The target is the SIS domain protein from Anaerofustis, with the sequence: MVKNMNNKEVLKEMLNREVNAVNNLSKVLDFDKIDKAVEKIANCKGNVIFAGCGSSSTAAFRAANIYNFLYIPSVAINVMNALHGEYGMIREGDIFIPISKSGNTEELVQSIPIAKKLGAYIIGLTENDNSYIAENSHIAITFNSLKELDDKDMVATSSTTCSSIILDIIGGAVMKKNNITDKDFKLIHPNGAVGQMLKD

The starting minibinder has the sequence: GREARERLREFVERRLALVVRLVAYNFDNFRDLPEPRTSDGRAARLERFLEQLEAGEALGDAQAEQVEHLRQFARHVLAAHRFLKS

All structures and binding outcomes described here are computed predictions, and none has been measured.

The first variant makes three changes in helix 1 of the binder: Arg7Asp, Glu10Arg and Tyr25Leu. Arg7 forms a salt bridge with target Asp184, hydrogen-bonds to the Asn178 backbone and lies against Tyr71 and Ile180. Glu10 has no stable partner, while Tyr25 rests on target Gly85 and Gly88. The predicted outcome for binding is a large decline, so the starting design remains the current lead. No reliable bound arrangement emerges. Replacing a salt bridge with two negative charges is a plausible cause, although the changes cannot be separated.

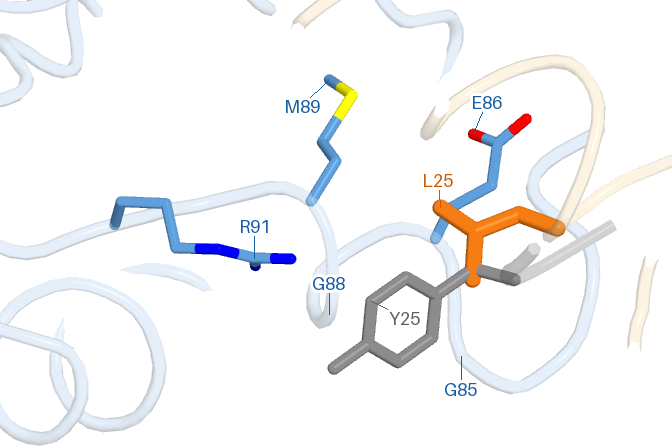
Tyr25Leu is shown with the old side chain in gray, the new one in orange and target residues, including Gly85, Glu86 and Gly88, in blue. In every panel, a dashed line is a polar contact in that particular model; the text follows the consensus of the predictions, so the two can differ.

Phe11His and Phe83Leu replace aromatic residues in binder helices 1 and 3. Phe11 sits among target Asn68, Tyr71, Pro73 and Ile188, and Phe83 meets target Leu187, Ala193 and Met197. The pair is predicted to make the binder far less potent at binding than the current lead. Its position on the target becomes uncertain, perhaps because nonpolar packing is reduced at both sites.

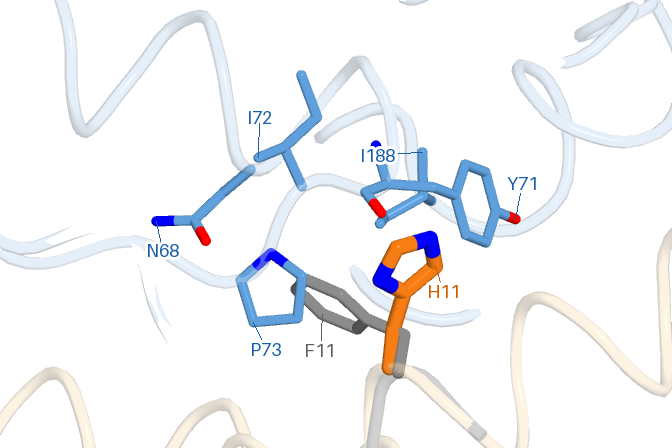
Phe11His is superimposed on the earlier design's pose, beside target Asn68, Tyr71, Pro73 and Ile188.

Ala4Trp and Arg21Trp both fall in binder helix 1, where Ala4 touches target Lys183, Asp184 and Leu187, and Arg21 lies against target Met89 and the similarly charged Arg91. With these changes, the binder is expected to hold the target far less firmly. The complex cannot be modelled with confidence. A tryptophan may not fit where an alanine sat against a target helix, but either change could be responsible.

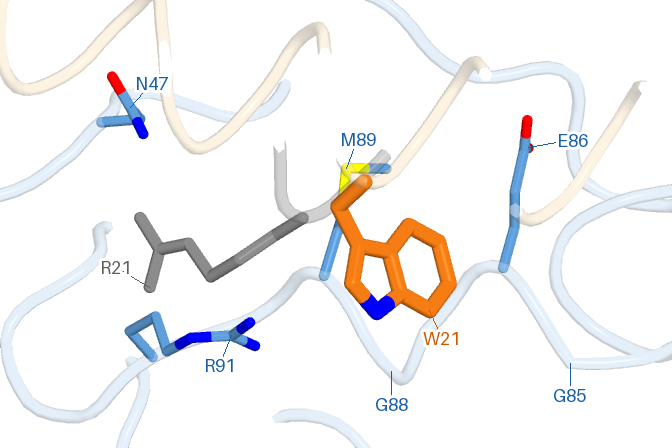
Arg21Trp is shown near target Glu86, Met89 and Arg91.

Another variant combines Phe11Asp with Arg14Phe. Binder Phe11 covers the target patch around Tyr71 and Pro73, while Arg14, a helical turn away, hydrogen-bonds to the backbone of target Cys44 and Gly46 and touches Lys45 and Pro73. The computed result is a large decline in binding, with no dependable pose. Likely costs include placing a charge on a largely nonpolar patch and introducing a phenyl ring that cannot donate arginine's hydrogen bonds.

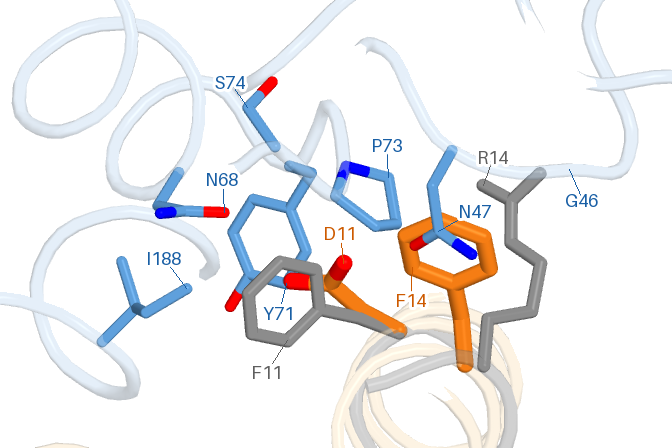
Arg14Phe and Phe11Asp are overlaid on the earlier design's pose, with target Gly46, Asn47, Tyr71 and Pro73.

Phe11Met alone alters the binder side chain that contacts target Asn68, Tyr71, Pro73 and Ile188. It is predicted to leave the binder much weaker than the current lead. No clear binding mode remains, and here the loss belongs to position 11. Because methionine is also hydrophobic, the result suggests that a flat, rigid ring matters against the target's tyrosine and proline.

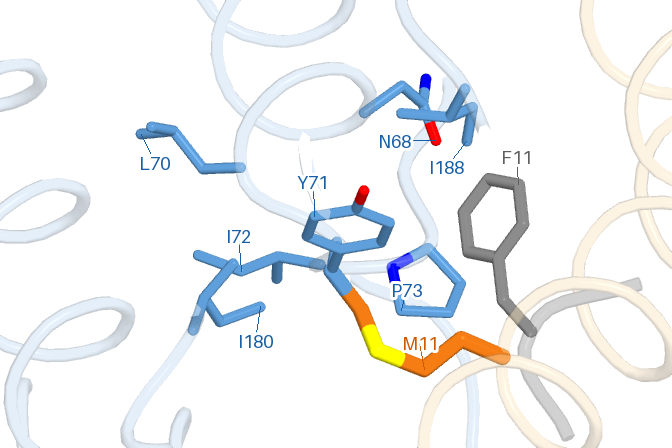
Phe11Met is shown among target Asn68, Tyr71, Pro73 and Ile188.

Ala4Glu is paired with Phe11His, altering the binder's contacts with target Lys183, Asp184 and Leu187 and with the Tyr71 patch, respectively. With this pair, the modelled binder holds the target far less firmly and cannot be placed reliably. Glutamate might crowd the target helix or repel Asp184, and histidine is more polar than phenylalanine, but their contributions are unresolved.

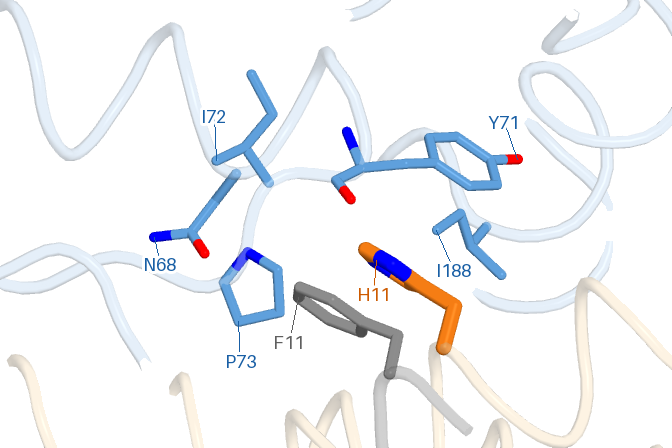
Phe11His appears beside target Asn68, Tyr71, Ile72 and Pro73.

Arg75Val is made in binder helix 3, where the arginine hydrogen-bonds to the backbone of target Leu198. The predicted outcome is essentially no change in binding, and the change is not kept. Valine makes no persistent contact with the target, which suggests that the lost hydrogen bond contributes little.

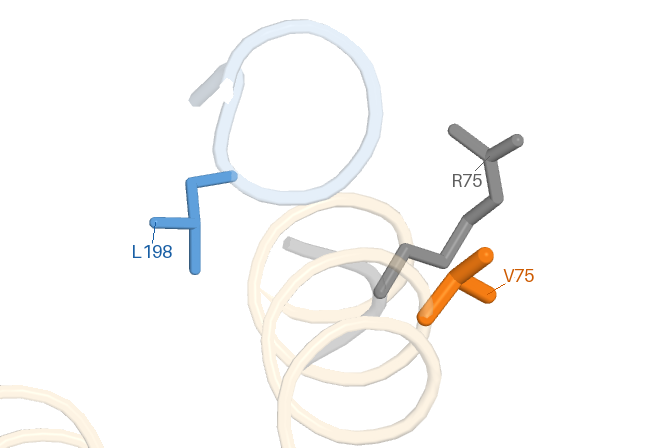
Arg75Val is shown with target Leu198.

Arg75Ser and Arg82Gln replace that same binder arginine and another in helix 3 that only grazes target Met197. They are expected to leave the binder about as potent as the current lead, which is still the starting design. Neither new residue engages the target steadily. Binder Leu8 gains contact with target Val194, Arg15 a salt bridge with target Asp200, and His76 contact with target Met197, while Phe83 leaves target Leu187. Both arginines appear dispensable, though these adjustments may partly compensate.

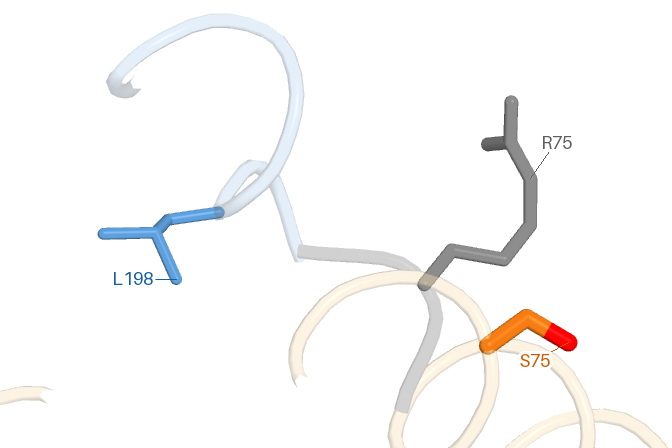
Arg75Ser is drawn alongside target Leu198.

Arg14Leu, Gln66Tyr and Ala79Trp are introduced together. Binder Arg14 bonds to the target backbone at Cys44 and Gly46; in helix 3, Gln66 hydrogen-bonds to target Glu86, and Ala79 nestles against target Met197 and Leu198. With these changes, the predicted hold on the target is far weaker. There is no trustworthy structure to interpret, but lost hydrogen bonds and crowding at position 79 are both possible explanations.

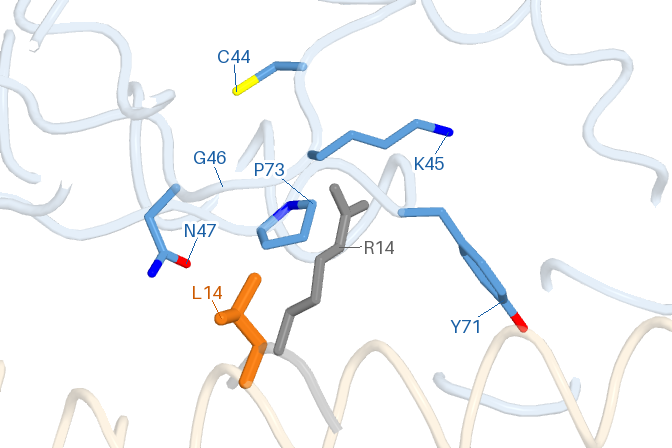
Arg14Leu is shown near target Cys44, Lys45, Gly46 and Pro73.

Tyr25Ala removes the ring in binder helix 1 that rests on target Gly85 and Gly88. The predicted outcome for binding is a large improvement, and this variant becomes the current lead. Ala25 now touches target Glu86, to which binder Asn26 gains a hydrogen bond. Binder Leu8 and Phe11 reach target Val194 and Leu198, respectively, while Leu18 loses target Met89 and Phe83 loses target Leu187. The smaller side chain probably lets the binder settle more comfortably against this target helix.

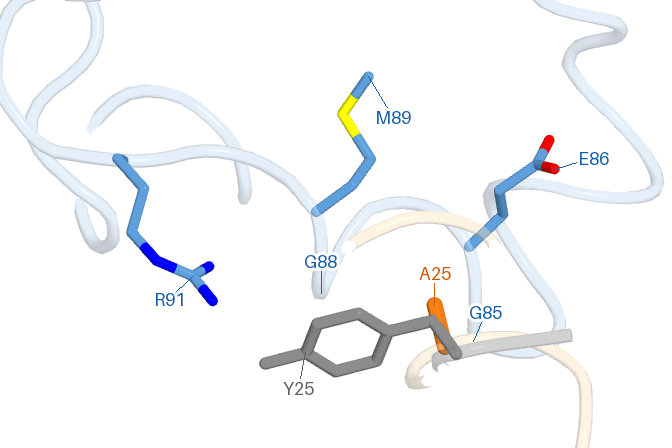
Tyr25Ala is shown opposite target Gly85, Glu86 and Gly88.

On this background come Leu18Gly and Phe73Gln. Binder Leu18, in helix 1, contacts the target strand residues Asn47 and Val75, whereas Phe73, in helix 3, only brushes target Asp200. The changes are predicted to make the binder far more potent, and both are carried forward. The binder shifts, leaving Gly18 in marginal contact and Gln73 hydrogen-bonded to target Asn68. Binder Arg14 gains a backbone hydrogen bond with target Asn47, Phe11 meets target Ile72, and Arg15 trades its bond to target Ser74 for contact with Asn68. The recently gained contacts with target Val194 and Leu198 disappear. Reduced bulk and a new polar partner may together allow a better fit, but neither change can be credited alone.

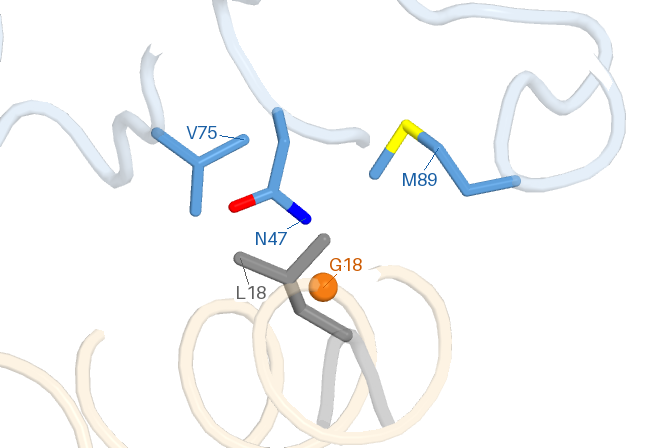
Leu18Gly is shown facing target Asn47, Val75 and Met89.

Arg7Glu reverses the charge of a binder residue that pairs with target Asp184, bonds to the backbone of Asn178 and Asn179, and lies along Tyr71 and Ile180. With this change, the binder is expected to hold the target less firmly than the current lead does. Glu7 keeps none of these interactions and puts a negative charge near Asp184. Binder Ala79 and Arg82 also lose target Met197, although Arg15 gains target Pro73. The site seems to favor a positive hydrogen-bond donor, consistent with the earlier variant containing Arg7Asp.

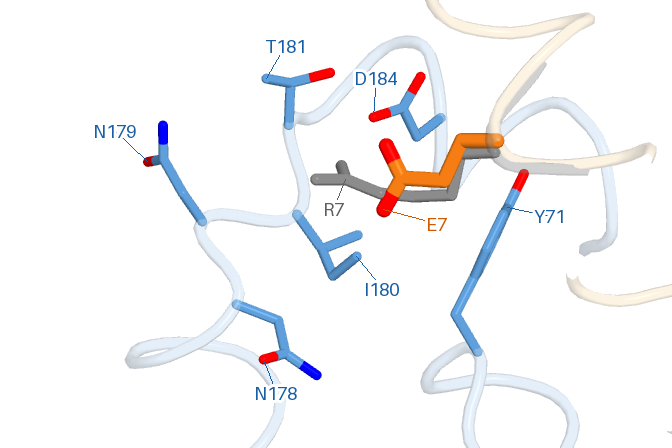
Arg7Glu is shown with target Tyr71, Asn178, Asn179 and Asp184.

Gly18Gln restores a side chain where the binder only skims target Asn47, Val75 and Met89. The computed outcome is a decline in binding. Gln18 contacts target Asn47, Pro73, Ser74 and Val75, bonding to the backbone of Pro73 and Ser74, and binder Arg15 also gains contacts there. However, binder Arg14 loses hydrogen bonds with target Lys45 and Asn47, and Phe11 loses target Ile72. The added bulk may disturb neighboring interactions worth more than those it creates.

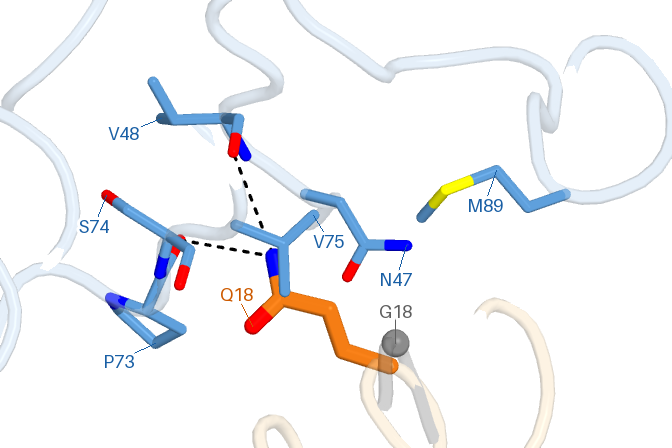
Gly18Gln is shown against target Asn47, Pro73, Ser74 and Val75.

Ala4Leu is combined with His69Met. Binder Ala4 touches target Lys183 and Asp184, while His69, in helix 3, lies against target Phe61, Val75 and Ala76 and hydrogen-bonds to the Ala76 backbone. The pair is predicted to render the binder far less potent. Leu4 retains alanine's partners, but Met69 keeps only Phe61. Binder Gln63 and Glu65 lose their bonds to target Asn78, and Glu65 leaves Phe61, although Leu22 gains target Glu86. The losses cluster around position 69, suggesting a role for histidine without excluding a cost from Leu4.

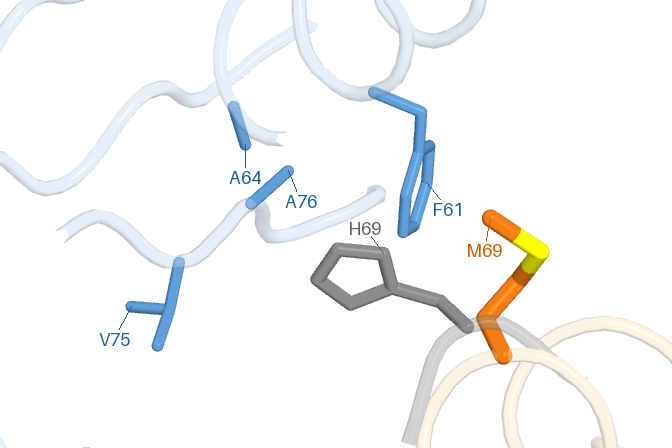
His69Met is shown beside target Phe61, Ala64, Val75 and Ala76.

Gly41Asp lies in binder helix 2, at a position with no lasting target contact. With this change, the modelled binder holds the target about as firmly, and the current lead is retained. Asp41 likewise finds no partner, as expected for a site away from the interface.

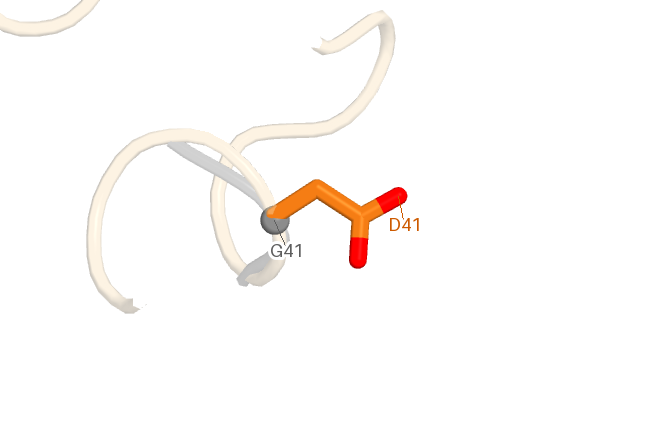
Gly41Asp is shown with no target residue near enough to draw.

Ala25Ser and Arg82Leu alter the binder alanine that touches target Glu86 and an arginine that now hydrogen-bonds to the backbone of target Met197. The predicted outcome is no appreciable change in binding, and neither change is kept. Ser25 still meets Glu86, Leu82 scarcely reaches Met197, and binder Arg75 gains contact with target Leu198. Position 25 apparently accepts another small residue, while the Arg82 bond seems expendable.

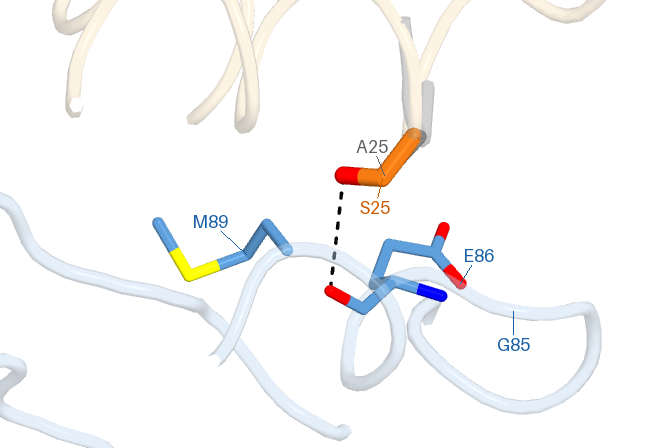
Ala25Ser is shown near target Gly85, Glu86 and Met89.

Phe11His is combined with Asn26Gln and Gln63Pro. Binder Phe11 contacts target Asn68, Tyr71, Ile72, Pro73 and Ile188, Asn26 now only grazes target Glu86, and the loop residue Gln63 hydrogen-bonds to target Asn78. These changes are predicted to make the binder more potent than the current lead, and all three are kept. His11 loses Ile188 but preserves the other ring contacts and bonds to the Asn68 backbone. Gln26 rests against Glu86, while Pro63 makes only slight contact with target Asn78 and Asn81. Binder Arg15 gains target Pro73, and Arg82 loses its bond to target Met197. Histidine may supply both a ring and a hydrogen bond, and proline may stiffen the loop, but no contribution is isolated. The contrast with earlier Phe11His variants could reflect the shifted pose or the different accompanying changes.

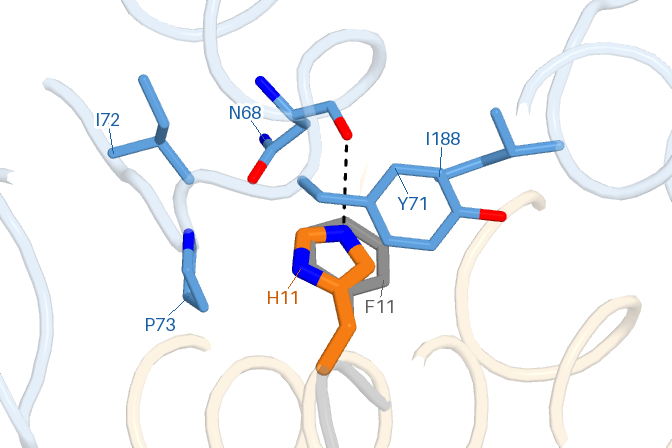
Phe11His is shown among target Asn68, Tyr71, Ile72, Pro73 and Ile188.

This variant is the best overall, carrying Phe11His, Leu18Gly, Tyr25Ala, Asn26Gln, Gln63Pro and Phe73Gln. It is predicted to bind far better than the starting design, and its interface is modelled with confidence.

Its sequence is: GREARERLREHVERRLAGVVRLVAAQFDNFRDLPEPRTSDGRAARLERFLEQLEAGEALGDAPAEQVEHLRQQARHVLAAHRFLKS

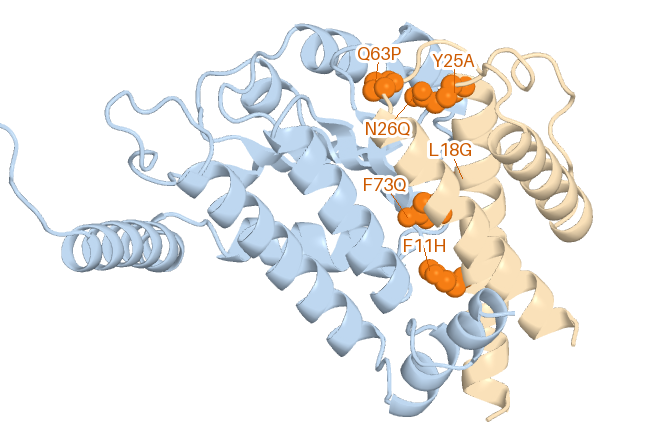
The whole final complex is shown with the target in pale blue, the binder in pale orange and the side chains that differ from the start as orange spheres.

The predictions favor a binder that engages this target through helices 1 and 3. In helix 1, they favor arginine at position 7, pairing with target Asp184 and nearby backbone, and a flat ring at position 11 against target Tyr71 and Pro73. Phenylalanine serves there, as does histidine in the final combination. Arginine at position 14 appears suited to the target backbone from Cys44 to Asn47, although it is never changed alone. Small residues are preferred at binder positions 18 and 25, and alanine remains the cautious choice at 4 and 79.

In helix 3, the favored design uses polar side chains, with His69 bonding to the backbone of target Ala76 and Gln73 to target Asn68, while Phe83 covers the nonpolar target residues Leu187, Ala193 and Val194. Support for these choices, as for binder Gln26 and Pro63, comes only from combined changes. Binder positions 41, 75 and 82 tolerate the replacements tried. The predictions argue against an acidic residue at 7, a side chain without a ring at 11, and bulk at 18 or 25, even when the larger residue makes additional contacts.